# Substitutions in a nanobody modelled against an aminoglycoside phosphotransferase

The target was an aminoglycoside phosphotransferase from a Flavobacteriales bacterium.

Target sequence: MNKPQTLRSLIDAWFRKQGFRQLRFKGPTERITTHHMDHTLVYKLHNRPDHDTFYKEATGGSLIVFEVSTQDGAVRYDGYCPLLLFGIWERKLSFKADAGKLAPYRKEGFEMEQQFLALLERHSSGQT

Starting nanobody, numbered sequentially along the chain: QVKLQQSGGGLVQPGGSLRLSCAASESLTLNKVMGWYRQAPGNQRELVATINSIGFTKYADSVKGRFTISRDNAKNTVYLQMNNLEPGDTAVYYCNLKKYKPDGDSYDYWGQGTQVTVSS

Here is the predicted structure of the unmutated complex.
């Protein structure tokens, strides 16, 4: 009886349907390259224990990232747009809206998060 | 903000059965897990059983085959059917709902607790 794998497969399918890729870590970090105009952008993401990492390119060569765990039998996640800080600091910009302004990529992340929250809030109809 | 109202419990002889209920003020969704924990005097609170929104269950080894967790989604209620009770099952039983926030933190909500006593 392996409940996390079934819940994980539901989450994997949802992100794939939304155009996300799953990042496969070979070590403690992995790099993702995007392009905007004539610039190449490089992001470094950290392997987070007990989480799967899903990412999608957004406006301006930015990334929308979800780190998702189903290990506890429920979905736990963190959603963010990573900052391009190489070698010193790695910062997360949450999807949270600021009054009166959002960069297009943060708005894209916020809207995706709302769709994911709608998935998470669906009621189960089954009994055991 | 989540409220958990427990019912059931009591005194029973070894080999007896009891059924615990826990009514929640919120539906069991993908970001939530409900379950039962128990605490005997002098011990840490320990997991007994959990159930998630898609119906998957987990049990502590000490209760496997004797206890069954189930739910009624229409009533937002989770049940623990306890069969073949042993003196070692004597404890205060707590209903729990764990709810994950969008930022990855979690809340634990606890019922008021109900005493189960298995004594000859």
């Amino acid at each position: 009886m392996n409940k996390p794998q079934t819940l994980r497969s539901l989450i994997d399918a949802w992100f794939r349907k939304q155009g996300f890729r799953q990042l496969r870590f070979k070590g403690p970090t992995e790099r993702i390259t995007t392009h905007h105009m004539d610039h190449t952008l490089v992001y470094k993401l950290h392997n987070r224990p007990d989480h799967d990492t899903f990412y999608k390119e957004a406006t301006g060569g930015s990334l929308i990232v979800f780190e998702v765990s189903t290990q506890d039998g429920a979905v736990r996640y963190d959603g963010y747009c990573p900052l391009l800080l190489f070698g010193i600091w790695e910062r997360k910009l949450s999807f949270k809206a600021d009054a009166g302004k959002l960069a297009p990529y943060r708005k894209e992340g916020f809207e995706m998060e709302q769709q994911f929250l709608a998935l998470l809030e669906r009621h189960s109809s089954g009994q055991t | 903000q989540v409220k958990l109202q427990q019912s059931g419990g009591g005194l029973v002889q070894p080999g007896g059965s009891l059924r615990l209920s826990c009514a929640a003020s919120e539906s069991l969704t993908l970001n939530k897990v409900m379950g039962w924990y128990r605490q005997a005097p002098g011990n840490q609170r320990e997991l007994v059983a959990t159930i998630n929104s898609i119906g998957f269950t987990k049990y502590a080894d000490s209760v496997k085959g004797r206890f069954t967790i189930s739910r009624d989604n229409a009533k937002n209620t989770v049940y623990l059917q306890m069969n073949n009770l042993e003196p070692g099952d004597t404890a205060v039983y707590y209903c729990n709902l764990k709810k994950y926030k969008p930022d990855g933190d979690s809340y634990d909500y606890w019922g008021q607790g109900t005493q189960v006593t298995v004594s000859s």

All structures and outcomes described here were computed, and none has been tested by experiment.

## Side chains of the three CDRs

With Y100W in CDR3, the starting design was predicted to remain the better binder. The nanobody's Tyr100 had donated or accepted a hydrogen bond at target Asp72 and lain against Asp72, Ala74, Val75 and Arg76, where a loop runs into a strand. The mutant could not be placed reliably on the target. Tryptophan is aromatic but larger and lacks the hydroxyl, so it may have been unable to combine the packing with the polar contact.

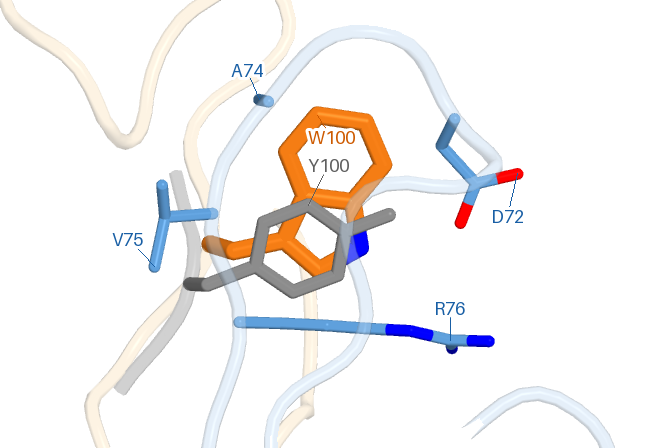
Y100W is shown with target Asp72, Ala74, Val75 and Arg76, with the old side chain gray, the new one orange and the target's residues blue. Throughout, dashed lines are the polar contacts of just the one model drawn; the text follows the consensus of the predictions, so the two can differ.

Introducing I54N in CDR2 brought a steep decline in predicted binding. Ile54 had rested on target Thr6 and Leu7, at the start of a helix, whereas the mutant had no dependable binding orientation. Asparagine is similar in size but polar, which suggested that this patch needed a nonpolar partner.

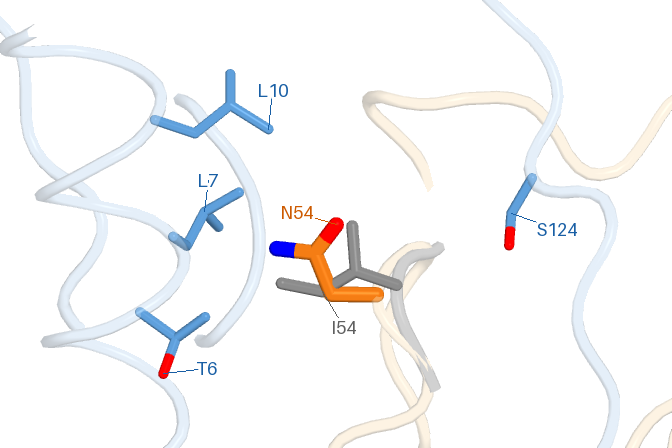
The I54N mutant is laid onto the earlier design's pose, beside target Thr6, Leu7, Leu10 and Ser124.

T29D, in CDR1, greatly weakened modelled binding. Thr29 had packed against target Glu121, at the end of another helix, and the mutant's position on the target was uncertain. A carboxylate next to that glutamate would probably be repelled, and the loss of threonine's branched shape may also have mattered.

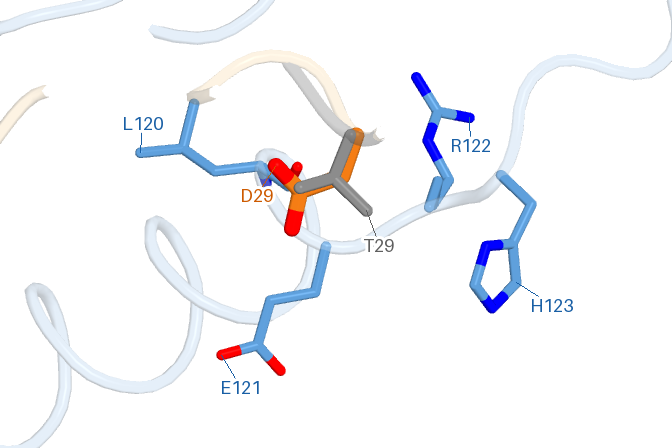
The T29D mutant is laid onto the earlier design's pose, beside target Leu120, Glu121, Arg122 and His123.

L30Y, applied to the neighbouring CDR1 position, yielded a far looser predicted binder. Leu30 had formed backbone-to-backbone hydrogen bonds with target Val75 and Leu120, while its side chain met Leu119 and Leu120. No convincing complex emerged with tyrosine. A residue held by its main chain has little freedom to shift, so the long, rigid ring may have had nowhere to go.

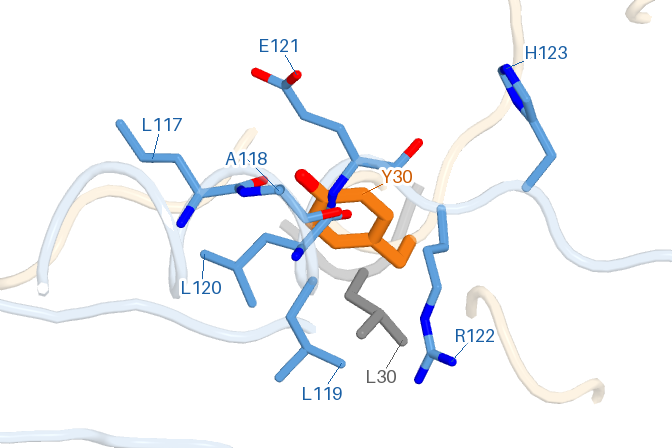
The L30Y mutant is laid onto the earlier design's pose, beside target residues Leu117 through His123.

Following N31L in CDR1 and D103G in CDR3, made together, predicted binding was enhanced. Asn31 had touched target Leu120, and Leu31 kept that contact while also reaching Glu121. Asp103 had only grazed target Tyr77 and Asp78, whereas Gly103 formed a main-chain hydrogen bond with the backbone of Tyr77.

Leucine plausibly suited the nonpolar Leu120 better than an amide did. Glycine removed a negative charge near target Asp78 and may have let CDR3 approach the strand. Neither substitution could be credited alone, and both were carried forward in the best design so far.

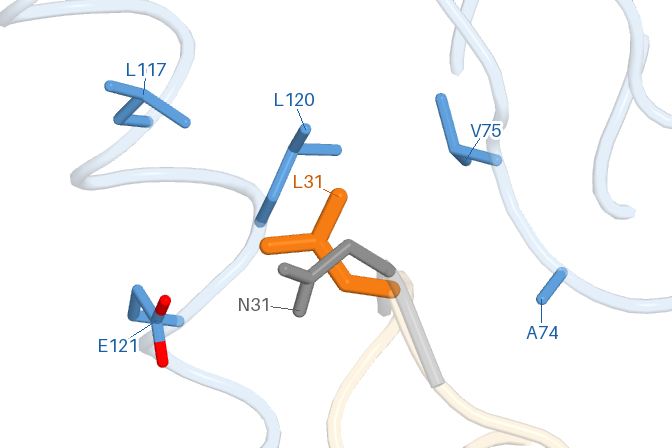
N31L is shown with target Ala74, Val75, Leu117, Leu120 and Glu121.

## Around the target's Gln71–Tyr77 segment

When V33F was made in CDR1, the best design so far remained much the better predicted binder. Val33 had sat against target Ala74, and the phenylalanine mutant settled into no trustworthy arrangement. Since both side chains are hydrophobic, the likely difficulty was the bulk of a ring so close to the target loop.

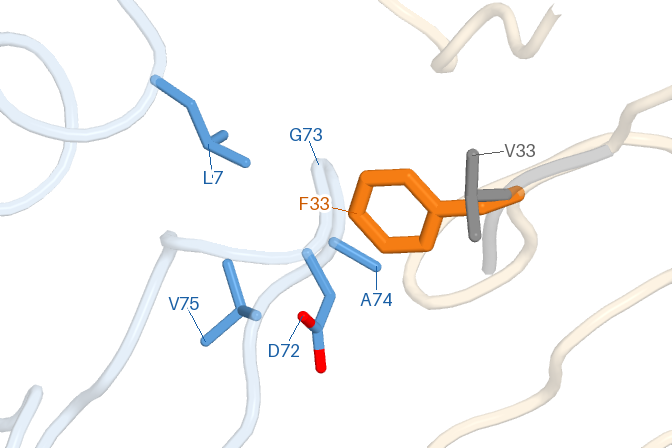
The V33F mutant is laid onto the earlier design's pose, beside target Leu7, Asp72, Gly73, Ala74 and Val75.

Introducing Y100K produced a large decline in computed binding. In place of tyrosine's hydrogen bond to target Asp72 and its packing along the segment up to Arg76, there was no interface that could be trusted. Lysine could in principle pair with Asp72, but it offers no flat ring and would bring a positive charge near Arg76. Together with the tryptophan mutant, this suggested a preference for tyrosine's particular shape and hydroxyl.

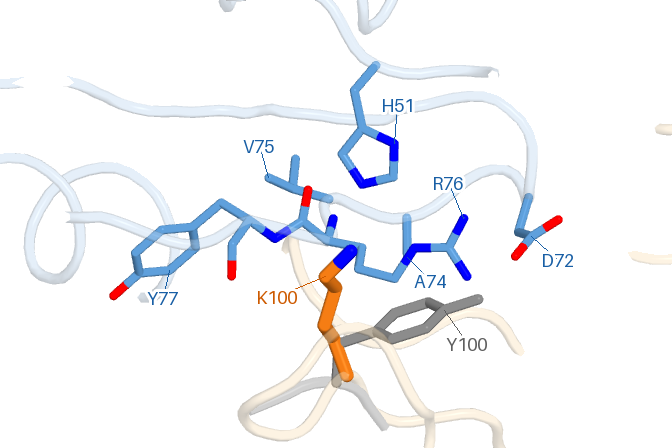
The Y100K mutant is laid onto the earlier design's pose, beside target His51, Asp72, Ala74, Val75, Arg76 and Tyr77.

L30Y combined with P102A in CDR3 severely weakened predicted binding. Leu30 had been bonded to the backbones of target Val75 and Leu120 and, in this background, had packed against Leu7 and Leu120. Pro102 had contacted target Tyr77 and Leu117. The double mutant could not be docked with confidence. Because L30Y alone had been very damaging in the starting design, the result said little about the proline.

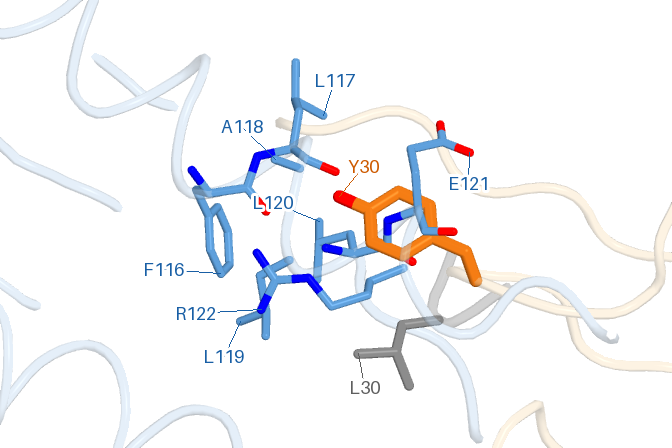
L30Y in the double mutant is laid onto the earlier design's pose, beside target residues Phe116 through Arg122.

K58E, applied in CDR2, yielded a binder predicted to be roughly equivalent to the best design so far. Lys58 had formed a hydrogen bond to the backbone of target Gln71, while Glu58 made no persistent contact. That the bond could be lost and the charge reversed at so little cost suggested a peripheral, solvent-exposed interaction. Lysine was retained.

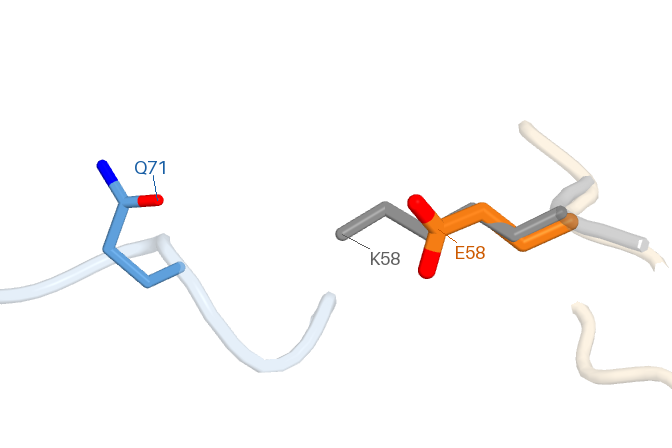
K58E is shown with target Gln71.

Following Y100W, this time in the background containing Leu31 and Gly103, predicted binding was reduced. Trp100 packed against target Asp72 and Arg76, but tyrosine's hydrogen bond to Asp72 and its contacts with Ala74 and Val75 were gone. This supported the inference that an aromatic ring alone did not reproduce the fit of Tyr100.

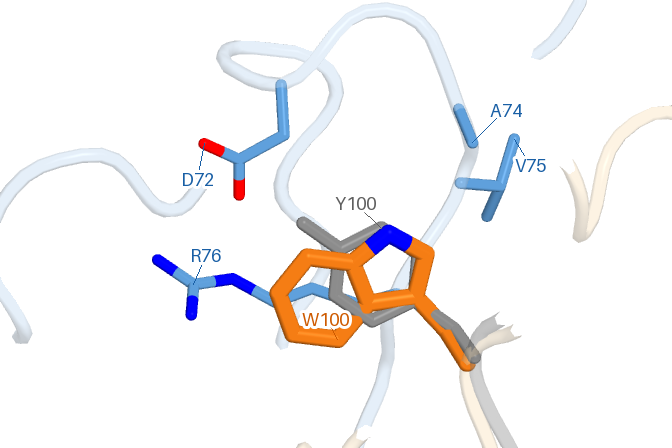
Y100W is shown with target Asp72, Ala74, Val75 and Arg76.

## CDR2 and CDR1 along the target's helices and loops

With S53Y in CDR2, the best design so far was expected to remain by far the better binder. Ser53 had no steady target contact in this background, although its backbone had bonded to target Ser124 in the starting design. The mutant's placement was unreliable, and lost contacts could not explain the result. A large ring may have crowded the loop around Ser124 or disturbed CDR2 itself.

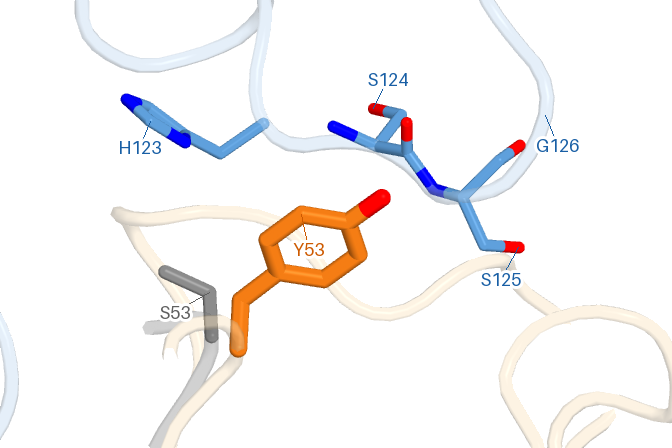
The S53Y mutant is laid onto the earlier design's pose, beside target His123, Ser124, Ser125 and Gly126.

Introducing N52S in CDR2 gave an improvement in predicted binding. Like Asn52, Ser52 formed a hydrogen bond to the backbone of target Gly73, but it also packed against that residue. The nanobody's Ile54 gained contact with Gly73, and its Phe56 moved from target Gln5 and Thr6 to Asp72 and Gly73. Tyr100 ceased to pack on target Asp72. The shorter side chain apparently let CDR2 sit closer to the glycine-containing loop, and this mutant became the best design so far.

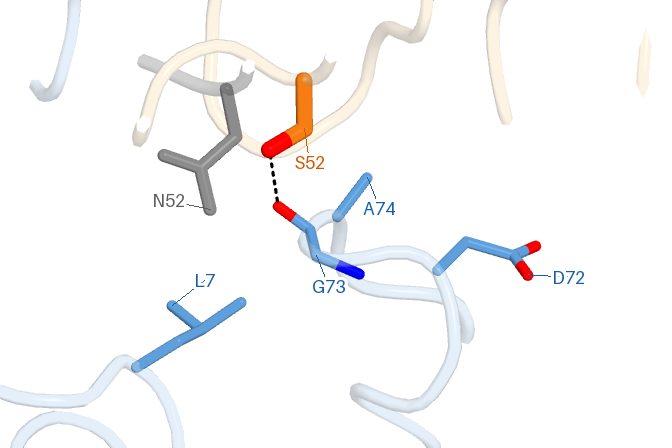
N52S is shown with target Leu7, Asp72, Gly73 and Ala74.

T29S together with the reversion G103D weakened modelled binding. Ser29 still touched target Glu121, as threonine had. Asp103, however, lost glycine's backbone hydrogen bond to target Tyr77 and again only brushed Tyr77 and Asp78. The contacts pointed to position 103 as the likelier cause, but a cost from removing threonine's methyl group could not be excluded.

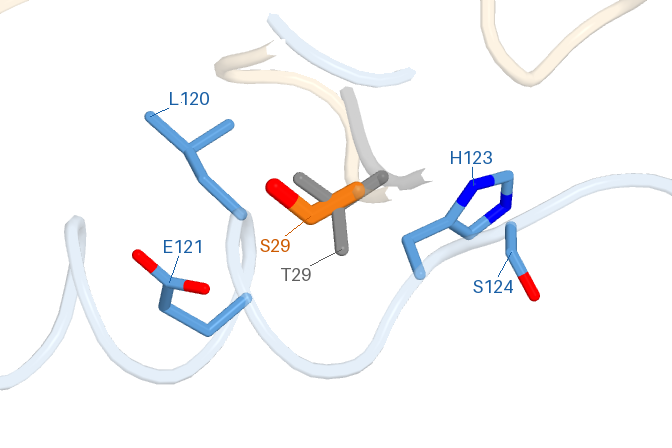
T29S is shown with target Leu120, Glu121, His123 and Ser124.

F56E, applied in CDR2, yielded a tighter predicted binder. Phe56 had lain against target Asp72 and Gly73, whereas Glu56 packed on Thr6 and formed a hydrogen bond to the backbone of Leu7. The first turn of a helix exposes backbone NH groups, which may explain why a carboxylate suited this site.

The effects extended to CDR1, where Leu28 gained a backbone hydrogen bond with target Ser124 and Thr29 reached Arg122 and His123. In exchange, Leu30 lost contact with target Leu7, Leu31 lost Glu121, and Ser52 lost its hydrogen bond to Gly73. The gain may therefore have reflected a wider resettling of the nanobody. Glu56 was carried forward.

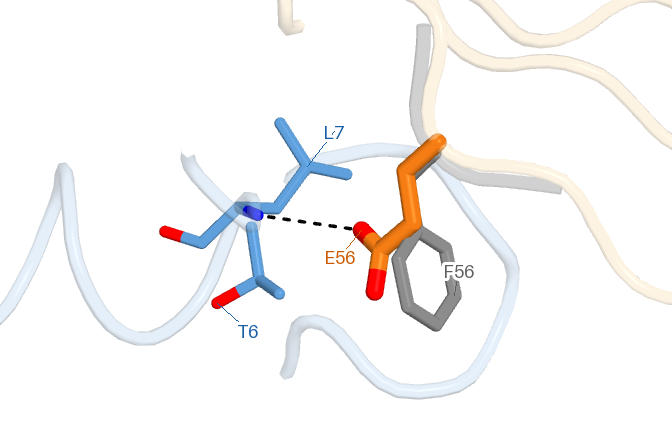
F56E is shown with target Thr6 and Leu7, with the old binder laid onto the new pose.

Following T29Y, predicted binding was sharply reduced. Thr29 had by then been nestled against target Glu121, Arg122 and His123, and no credible complex was obtained with tyrosine. The ring was probably too large for this junction of helix and loop. Considered with the aspartate mutant, it suggested a site for a small, uncharged residue.

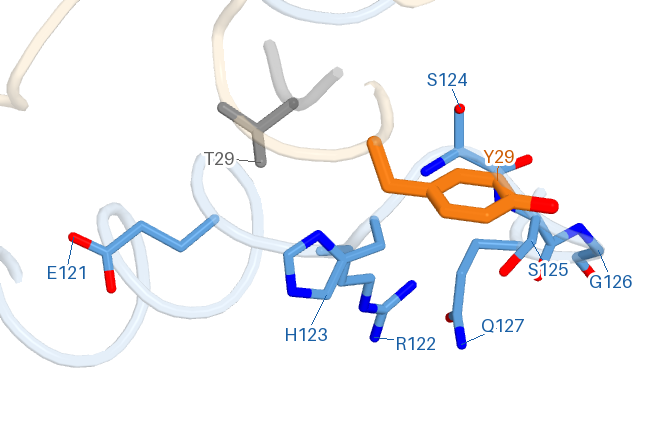
The T29Y mutant is laid onto the earlier design's pose, beside target residues Glu121 through Gln127.

With L30T, the best design so far was predicted to remain much the better binder. Thr30 preserved leucine's backbone hydrogen bonds with target Val75 and Leu120, added another bond to the Leu120 backbone, and packed against Leu7, Leu120 and His123. However, it no longer touched Leu119. Nearby, the nanobody's Ser27 lost target His123, Leu28 lost its bond to Ser124, and Thr29 lost Arg122.

An extra hydrogen bond apparently could not compensate for poorer nonpolar packing and a loosened CDR1. With both tyrosine and threonine disfavoured, the site seemed to need an aliphatic side chain of about leucine's size.

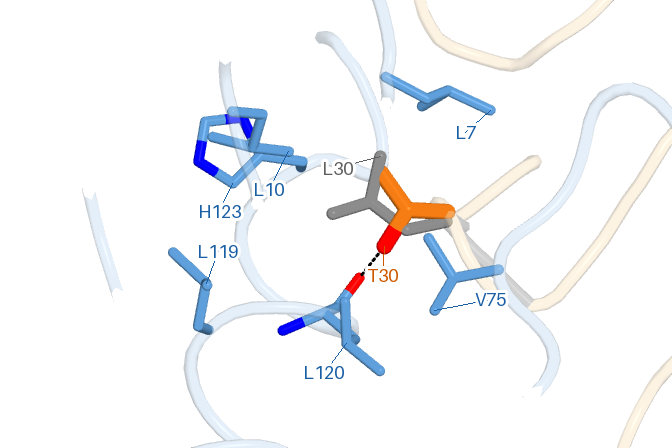
L30T is shown with target Leu7, Leu10, Val75, Leu119, Leu120 and His123.

## The interface as a whole

The best design overall carried N31L, N52S, F56E and D103G. It was predicted to bind far better than the starting nanobody, and its interface was modelled with confidence.

Its sequence was: QVKLQQSGGGLVQPGGSLRLSCAASESLTLLKVMGWYRQAPGNQRELVATISSIGETKYADSVKGRFTISRDNAKNTVYLQMNNLEPGDTAVYYCNLKKYKPGGDSYDYWGQGTQVTVSS

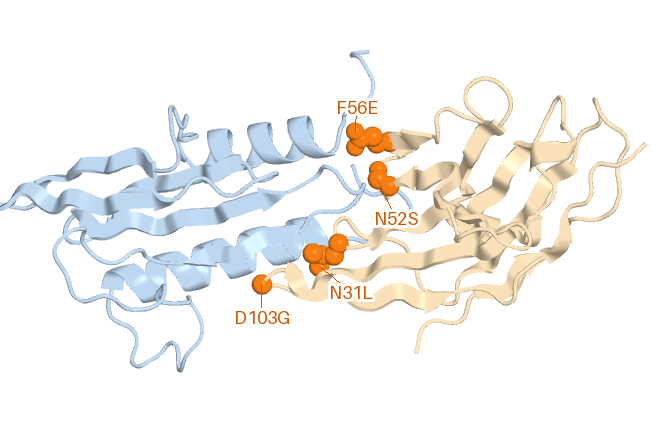
The whole final complex is shown with the target pale blue, the binder pale orange and the side chains that differ from the start as orange spheres.

The predictions favoured a binder that combined main-chain hydrogen bonds with closely sized side chains. In CDR1, Leu30 bonded to the backbones of target Val75 and Leu120 while packing on Leu119 and Leu120. It was flanked by a small, neutral Thr29 against target Glu121 to His123 and by Leu31 against Leu120, with a compact Val33 at Gly73 and Ala74.

In CDR2, the preferred residues were a small Ser52 beside target Gly73, a hydrophobic Ile54 against Leu7 and Leu10, and Glu56 accepting a hydrogen bond at the start of that helix. Position 58 tolerated either charge. In CDR3, Tyr100 supplied a bond to target Asp72 and a ring against Ala74 and Arg76, while Gly103 and Gly104 paired with the backbone of Tyr77. Leu31 and Gly103 were supported only as a pair, and Pro102 was never varied alone.

The predictions argued against large aromatic rings at binder positions 29, 30, 33 and 53, against a negative charge at 29 and possibly 103, against polar replacements for Leu30 or Ile54, and against exchanging Tyr100 for tryptophan or lysine.